# Fitting a nanobody loop to Hfq

A glutamate sits in a loop on the surface of Hfq, an RNA chaperone from Chromobacterium, offering a charged side chain and a backbone for hydrogen bonding. Beside it, strands present a mix of polar and hydrophobic residues. This is the site for our binder, a 125-residue nanobody.

Target sequence: MQNHTQAGQHRFKGHDAVLARAQDAKKEIALRLMDGTYVSGVIVARDRYTISLRAPSKGVWIYYKSAICGFSVAE

Starting nanobody: QVQLVESGGGSVQAGGSLRLSCAASGQISSFRVVGWFRQAPGKEREGVAALNTGDGKTYYADSVKGRFTVSLDNAKNTVYLQMNSLKPEDTALYYCAATYFDFGEPLPPNGYAYWGQGTQVTVSA

Numbering runs sequentially along each chain rather than following an antibody scheme. Nothing here is measured: the structures are predicted, and each change in binding reflects how a model rates the variant's interface.

The nanobody starts out binding mainly through its CDR3 loop, where all the mutations fall. Thr99, Tyr100, Phe101, Ala113 and Tyr114 surround Hfq's glutamate, Glu28, while Asn110 and Gly111 hydrogen-bond to Hfq's Ser40. Residues numbered up to 75 below belong to Hfq unless stated otherwise, and higher numbers belong to the nanobody. Each design is built on and compared with the template, the best design so far.

## 1. Y100H

What happens when Y100H puts a smaller ring beside Hfq's Glu28?

Result: Y100H is predicted to strengthen binding. Tyr100 lies against Glu28 and Ala74 and bonds to Glu28 through its backbone. Histidine keeps that bond and the Ala74 contact, and adds a side-chain hydrogen bond to Glu28, the likely source of the gain. This design becomes the template.

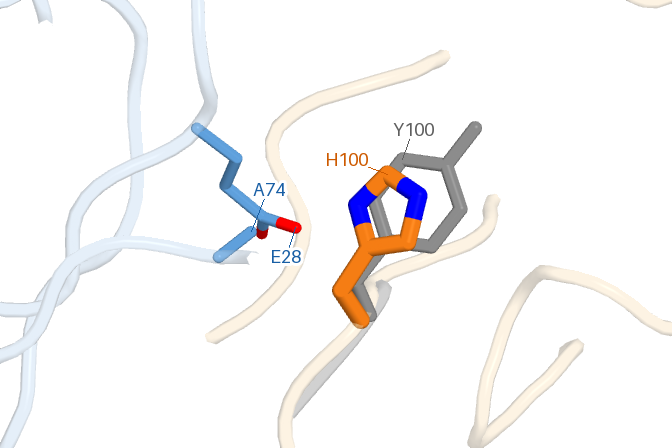
Y100H beside Glu28 and Ala74, with the old side chain gray, the new one orange and target residues blue. These views use one predicted model apiece and draw its polar contacts as dashes; only those that persist from model to model count as bonds in the text.

## 2. G111T

How does G111T fare at a position that bonds to Hfq's Ser40?

Result: Computed binding drops sharply. Gly111 makes that bond through its backbone, and with threonine the model cannot place the nanobody reliably. A side chain that branches right next to the backbone may disturb the local shape.

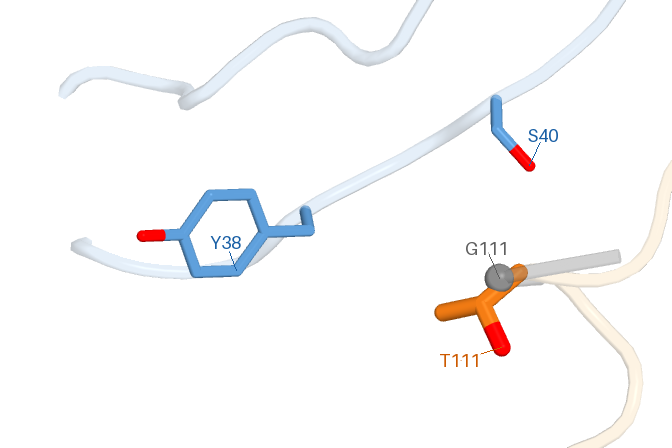
G111T near Hfq's Tyr38 and Ser40.

## 3. P109H, Y112L and Y114H

What do P109H, Y112L and Y114H do together?

Result: They are predicted to weaken binding. Position 109 loses its faint contact with Ser57, and position 112 shifts from grazing Glu28 and Ser40 to grazing Ala55, Pro56 and Ser57. His114 still bonds to Glu28, though Tyr114's bond to its backbone is gone. Elsewhere, His100 loses its side-chain bond to Glu28 and Asn110 its backbone bond to Ser40. Those losses may explain the decline, but no single mutation can be blamed.

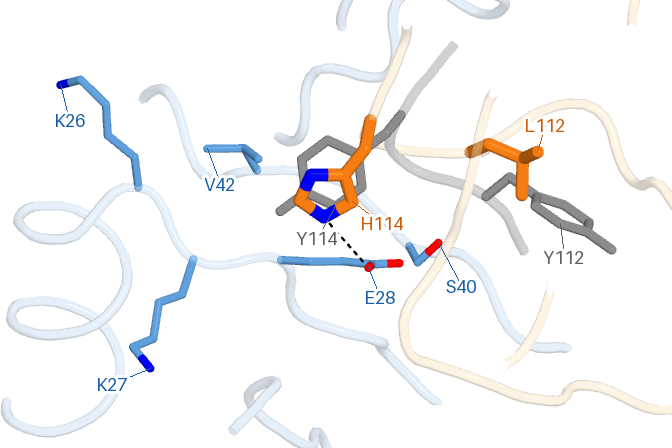
Y114H and Y112L with Hfq's Lys26, Lys27, Glu28, Ser40 and Val42.

## 4. N110L, A113G and Y114F

How does the loop respond to N110L, A113G and Y114F?

Result: Computed binding goes up. Leu110 gives up asparagine's contacts with Tyr38 and Lys58 to rest on Val39 and Pro56, keeping the backbone bond to Ser40. Gly113 trades alanine's contacts with Glu28 and Gly41 for a backbone hydrogen bond to Glu28. Phe114 loses tyrosine's bond to the Glu28 backbone, but stays against that residue and reaches Val42.

The added hydrophobic contact plausibly helps, even though framework Trp115 leaves Ser57. The three mutations share the credit and enter the template together.

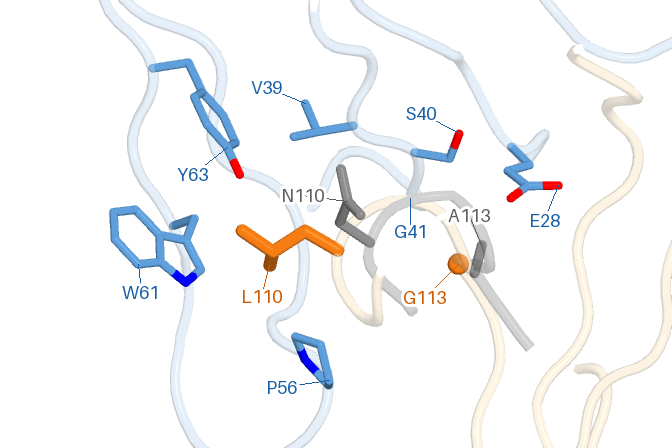
N110L and A113G among Hfq residues including Glu28, Val39, Ser40 and Pro56.

## 5. H100R, G111Y and F114Y

What comes of combining H100R, G111Y and F114Y?

Result: Predicted binding is much weaker, with no dependable binding mode. In the template, His100 bonds to Glu28, Gly111 bonds to Ser40 and Phe114 touches Val42. Arginine could in principle pair with glutamate, but its part cannot be separated from that of the tyrosines.

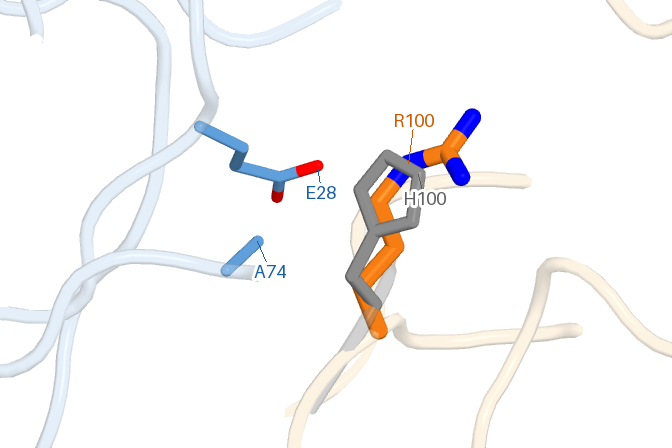
H100R beside Hfq's Glu28 and Ala74.

## 6. F101Y, G111D and Y112F

What is the effect of F101Y, G111D and Y112F?

Result: Computed binding falls steeply, and the nanobody's position becomes uncertain. Phe101 normally nestles among Glu28, Ile29, Ala30, Ser72, Val73 and Ala74, where an added hydroxyl may not fit. The new charge at 111, next to Ser40, is another suspect, while Tyr112 has little contact to lose.

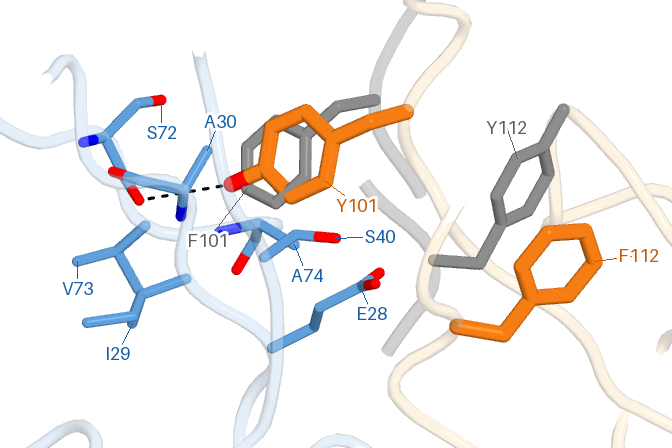
F101Y and Y112F with Hfq residues including Ile29, Ala30, Ser40 and Val73.

## 7. T99V, L110F and Y112S

Where do T99V, L110F and Y112S take the template?

Result: This set is predicted to weaken binding greatly, leaving no trustworthy complex. Valine resembles threonine in shape but lacks the hydroxyl for Thr99's bond to Glu28. Phenylalanine could also crowd Leu110's place by Val39 and Pro56, so the cause stays open.

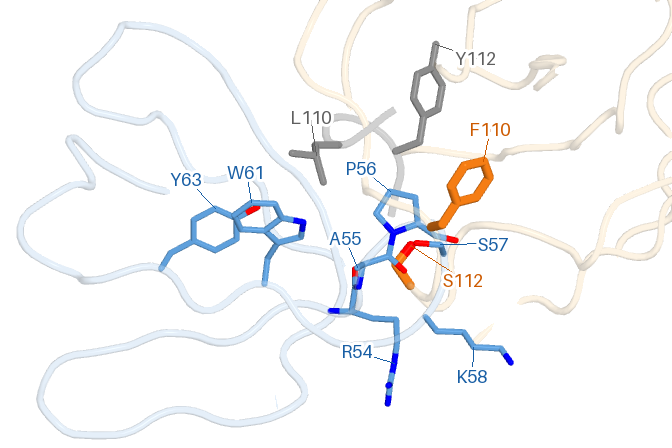
L110F and Y112S overlaid on the template's pose, near Hfq's Pro56, Ser57, Trp61 and Tyr63.

## 8. F101Q, L110F and Y112W

How do F101Q, L110F and Y112W change the interface?

Result: Computed binding goes far down, and the model finds no convincing fit. Glutamine puts a polar amide where Phe101 covers Ile29, Ala30 and Val73, probably a poor match. The larger rings at 110 and 112 may contribute too.

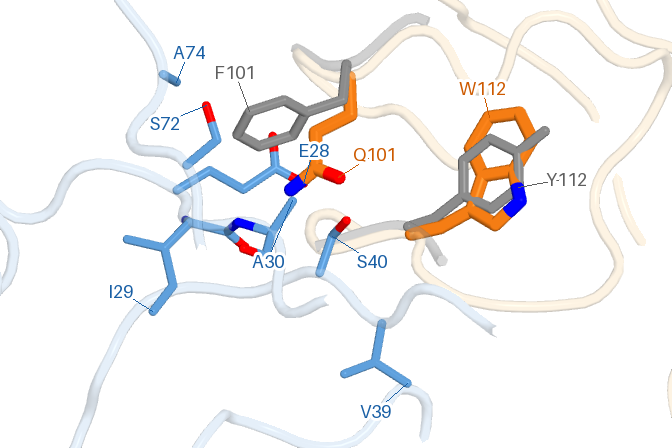
F101Q and Y112W overlaid on the template's pose, with Hfq residues including Glu28, Ile29, Ala30 and Ser40.

## 9. G111P

What if G111P makes the loop more rigid?

Result: A large loss of binding is predicted, with no reliable placement. Proline restricts the backbone and has no amide hydrogen to donate. Either property could disrupt the bond that Gly111 makes to Ser40.

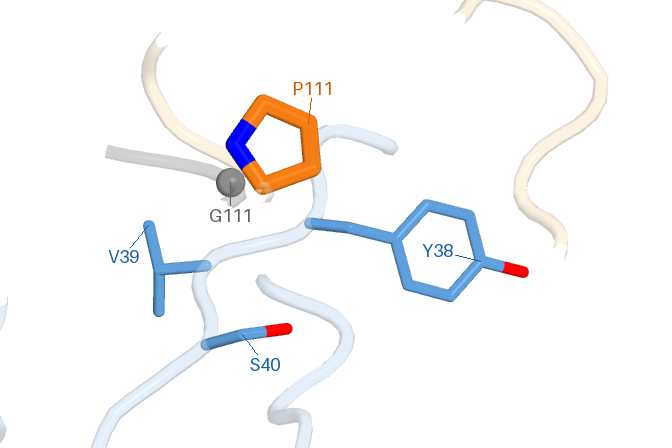
G111P beside Hfq's Tyr38, Val39 and Ser40.

## 10. T99I

What does T99I do next to Hfq's Glu28?

Result: Computed binding plunges, and the complex is no longer well defined. Isoleucine's side chain cannot replace Thr99's hydrogen bond to Glu28. As the only mutation here, it suggests that a small polar group matters at this spot.

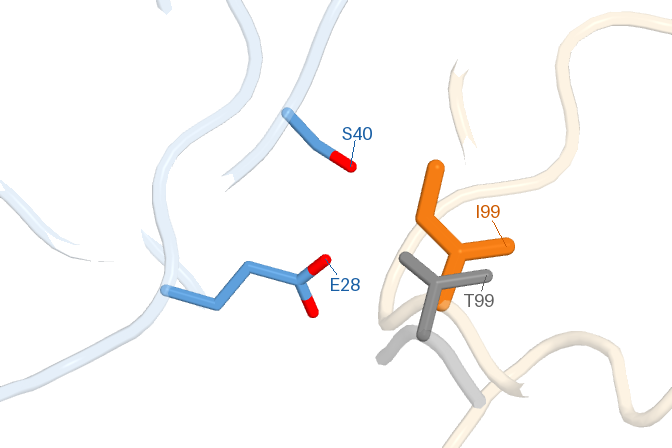
T99I with Hfq's Glu28 and Ser40.

## 11. T99R

And how does T99R, with a positive charge, suit the same spot?

Result: It too is predicted to weaken binding severely, with no settled pose. Arginine complements Glu28 in charge but is far longer than threonine. The position seems to need a short hydrogen-bonding partner.

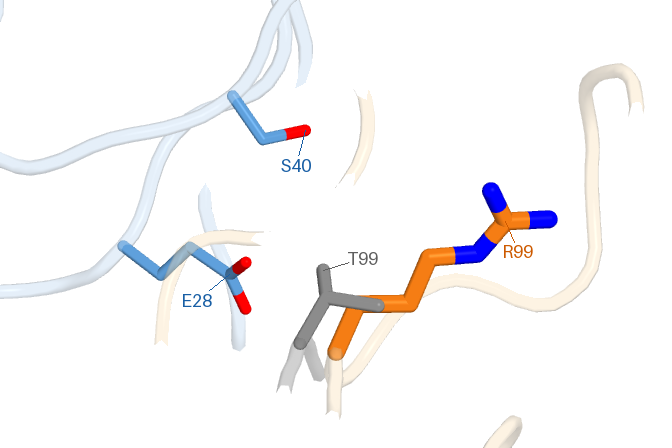
T99R with Hfq's Glu28 and Ser40.

## 12. F103I

What happens when F103I swaps a ring for a branched chain?

Result: Computed binding goes down sharply. Phe103 lies across Ala30 and Tyr38, whereas isoleucine loses Ala30 and only brushes Tyr38. The flat ring probably supplies reach that the smaller side chain lacks.

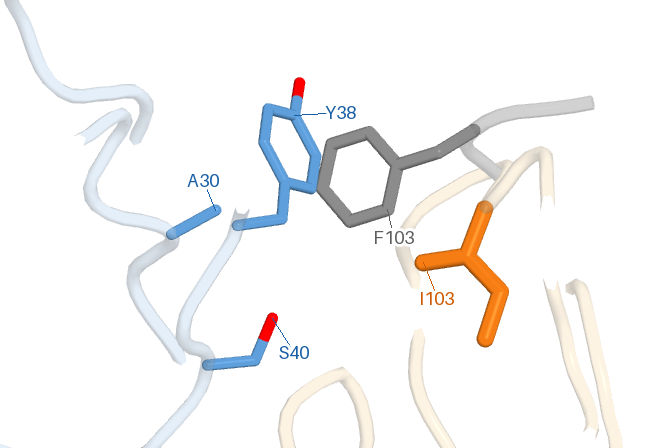
F103I near Hfq's Ala30, Tyr38 and Ser40.

## 13. F101L, F103G and G113K

How does the design behave with F101L, F103G and G113K?

Result: Predicted binding falls a long way, and the model cannot settle on a complex. Both rings flanking Ala30 disappear, and a long lysine arrives where Gly113's backbone bonds to Glu28. Any of these could be responsible.

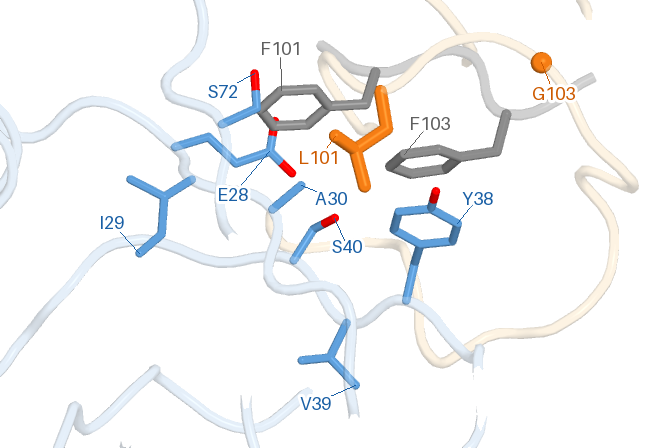
F101L and F103G overlaid on the template's pose, with Hfq residues including Ile29, Ala30 and Tyr38.

## 14. P108T, L110A and G111Y

What follows from P108T, L110A and G111Y?

Result: Binding is predicted to weaken. Position 108 has no steady contact with Hfq before or after. Ala110 and Tyr111 keep their backbone bonds to Ser40, and Tyr111 gains contact with Tyr38, so a large side chain can fit at 111. Alanine loses Leu110's hold on Val39 and Pro56, a plausible but unisolated cause of the drop.

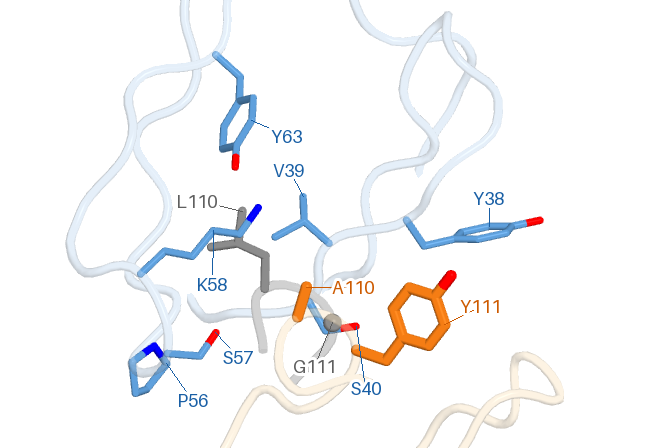
L110A and G111Y with Hfq residues including Tyr38, Val39, Ser40 and Pro56.

## 15. G111Q

What does G111Q bring to the contact with Hfq's Ser40?

Result: Computed binding goes up. Gln111 keeps glycine's backbone bond to Ser40 and adds no new contact, so its own interactions do not explain the gain. Unlike threonine and proline, it neither branches beside the backbone nor locks it, which may be why it fits. This becomes the template, in which Leu110 also reaches Trp61.

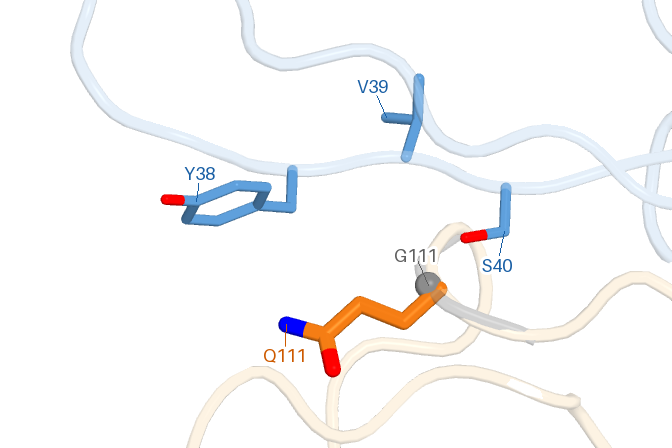
G111Q beside Hfq's Tyr38, Val39 and Ser40.

## 16. F101E

How does F101E, which introduces a negative charge, affect the design?

Result: F101E is predicted to weaken binding drastically, leaving no credible pose. It removes the ring that covers Ile29, Ala30 and Val73. The new carboxylate is probably costly to bury there and may repel Glu28.

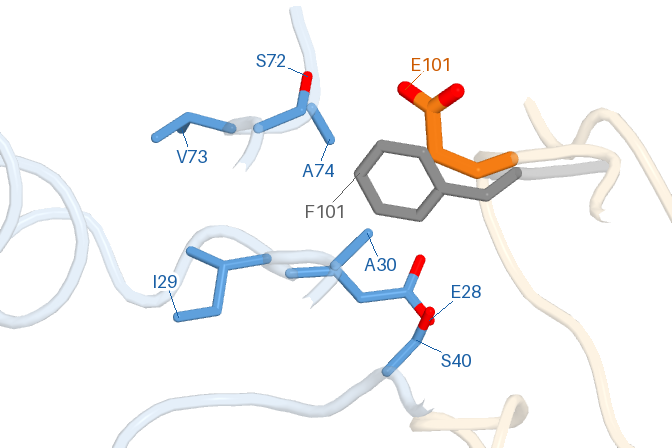
F101E overlaid on the template's pose, with Hfq residues including Glu28, Ile29, Ala30 and Val73.

## 17. F103I

What does F103I do now that Gln111 is in place?

Result: Again, computed binding drops steeply. Isoleucine makes fuller contact with Tyr38 this time but still misses Ala30. Spanning both residues appears to be what phenylalanine contributes.

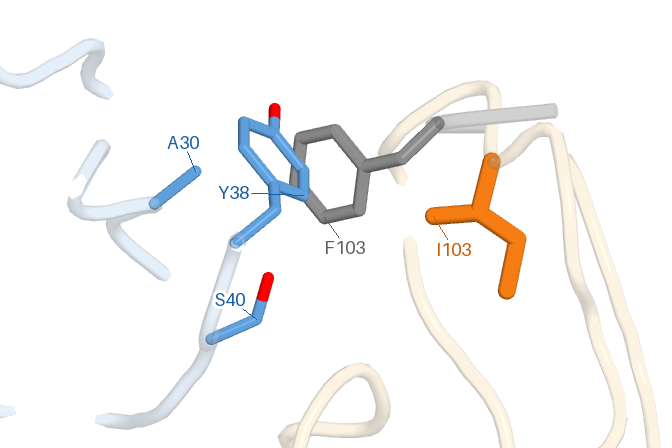
F103I with Hfq's Ala30, Tyr38 and Ser40.

## 18. F101V, F103I and L110V

What happens when F101V, F103I and L110V shrink three hydrophobic side chains?

Result: The prediction is for far weaker binding and an unresolved pose. F103I is already costly alone, and the valines probably cannot fill the spaces Phe101 and Leu110 occupy by Ile29 and Val39, respectively.

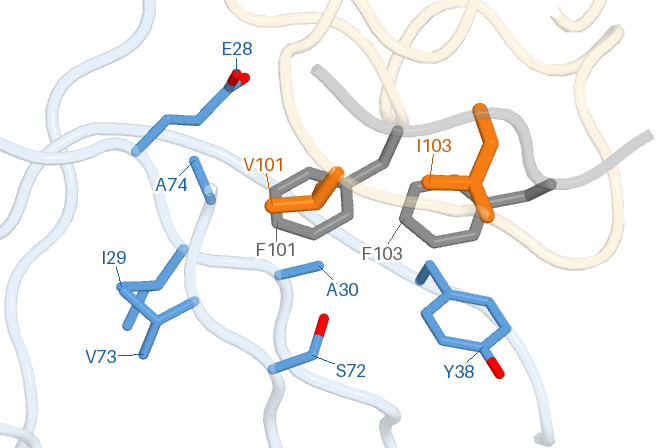
F101V and F103I with Hfq residues including Ile29, Ala30, Tyr38 and Val73.

## 19. T99Y, F103V and L110M

How do T99Y, F103V and L110M fare as a set?

Result: Computed binding goes down heavily, with no reliable arrangement of the two proteins. Tyrosine is bulky for Thr99's place by Glu28, and valine lacks Phe103's reach to Ala30 and Tyr38. With those changes alongside, methionine at 110 cannot be judged.

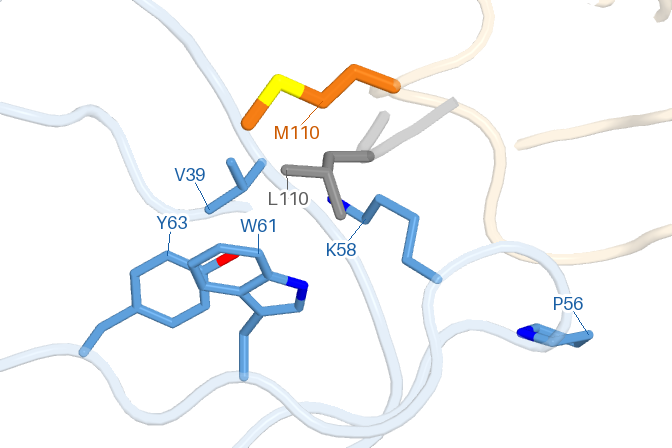
L110M among Hfq's Val39, Pro56, Lys58, Trp61 and Tyr63.

## The best design

Design 15 is the best overall, carrying Y100H, N110L, G111Q, A113G and Y114F. It is predicted to bind far more strongly than the starting nanobody, and its interface is modelled with confidence. The nanobody's framework also takes part: its Arg45 bonds to the backbone of Hfq's Pro56, and its Trp115 rests against that proline.

Final sequence: QVQLVESGGGSVQAGGSLRLSCAASGQISSFRVVGWFRQAPGKEREGVAALNTGDGKTYYADSVKGRFTVSLDNAKNTVYLQMNSLKPEDTALYYCAATHFDFGEPLPPLQYGFWGQGTQVTVSA

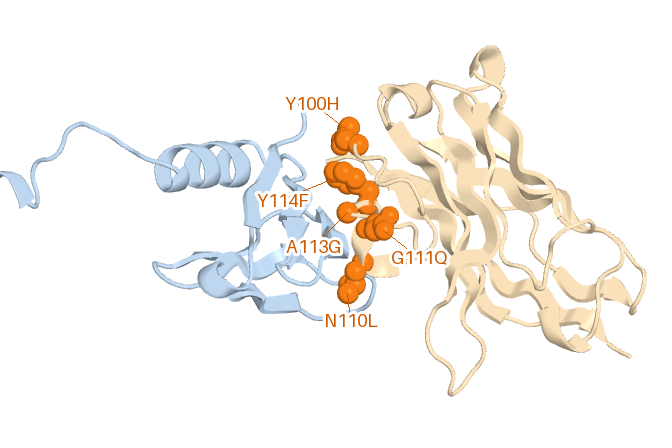
The final complex, with Hfq pale blue, the nanobody pale orange and side chains that differ from the start as orange spheres.

## What Hfq wants from a binder

Around Hfq's Glu28, the predictions favor compact hydrogen-bonding partners: threonine at nanobody position 99 and histidine at 100. On the neighboring strands they favor phenylalanine at 101, over Ile29, Ala30 and Val73, and at 103, spanning Ala30 and Tyr38.

At Hfq's Ser40, they favor keeping the backbone bonds from 110 and 111, with glutamine at 111. Leucine at 110 covers Val39, Pro56 and Trp61, glycine at 113 bonds to Glu28, and phenylalanine at 114 reaches Val42, though these three are supported only as a group.

The predictions argue against hydrophobic or long side chains at 99, a negative charge at 101, a smaller branched side chain at 103, and threonine or proline at 111.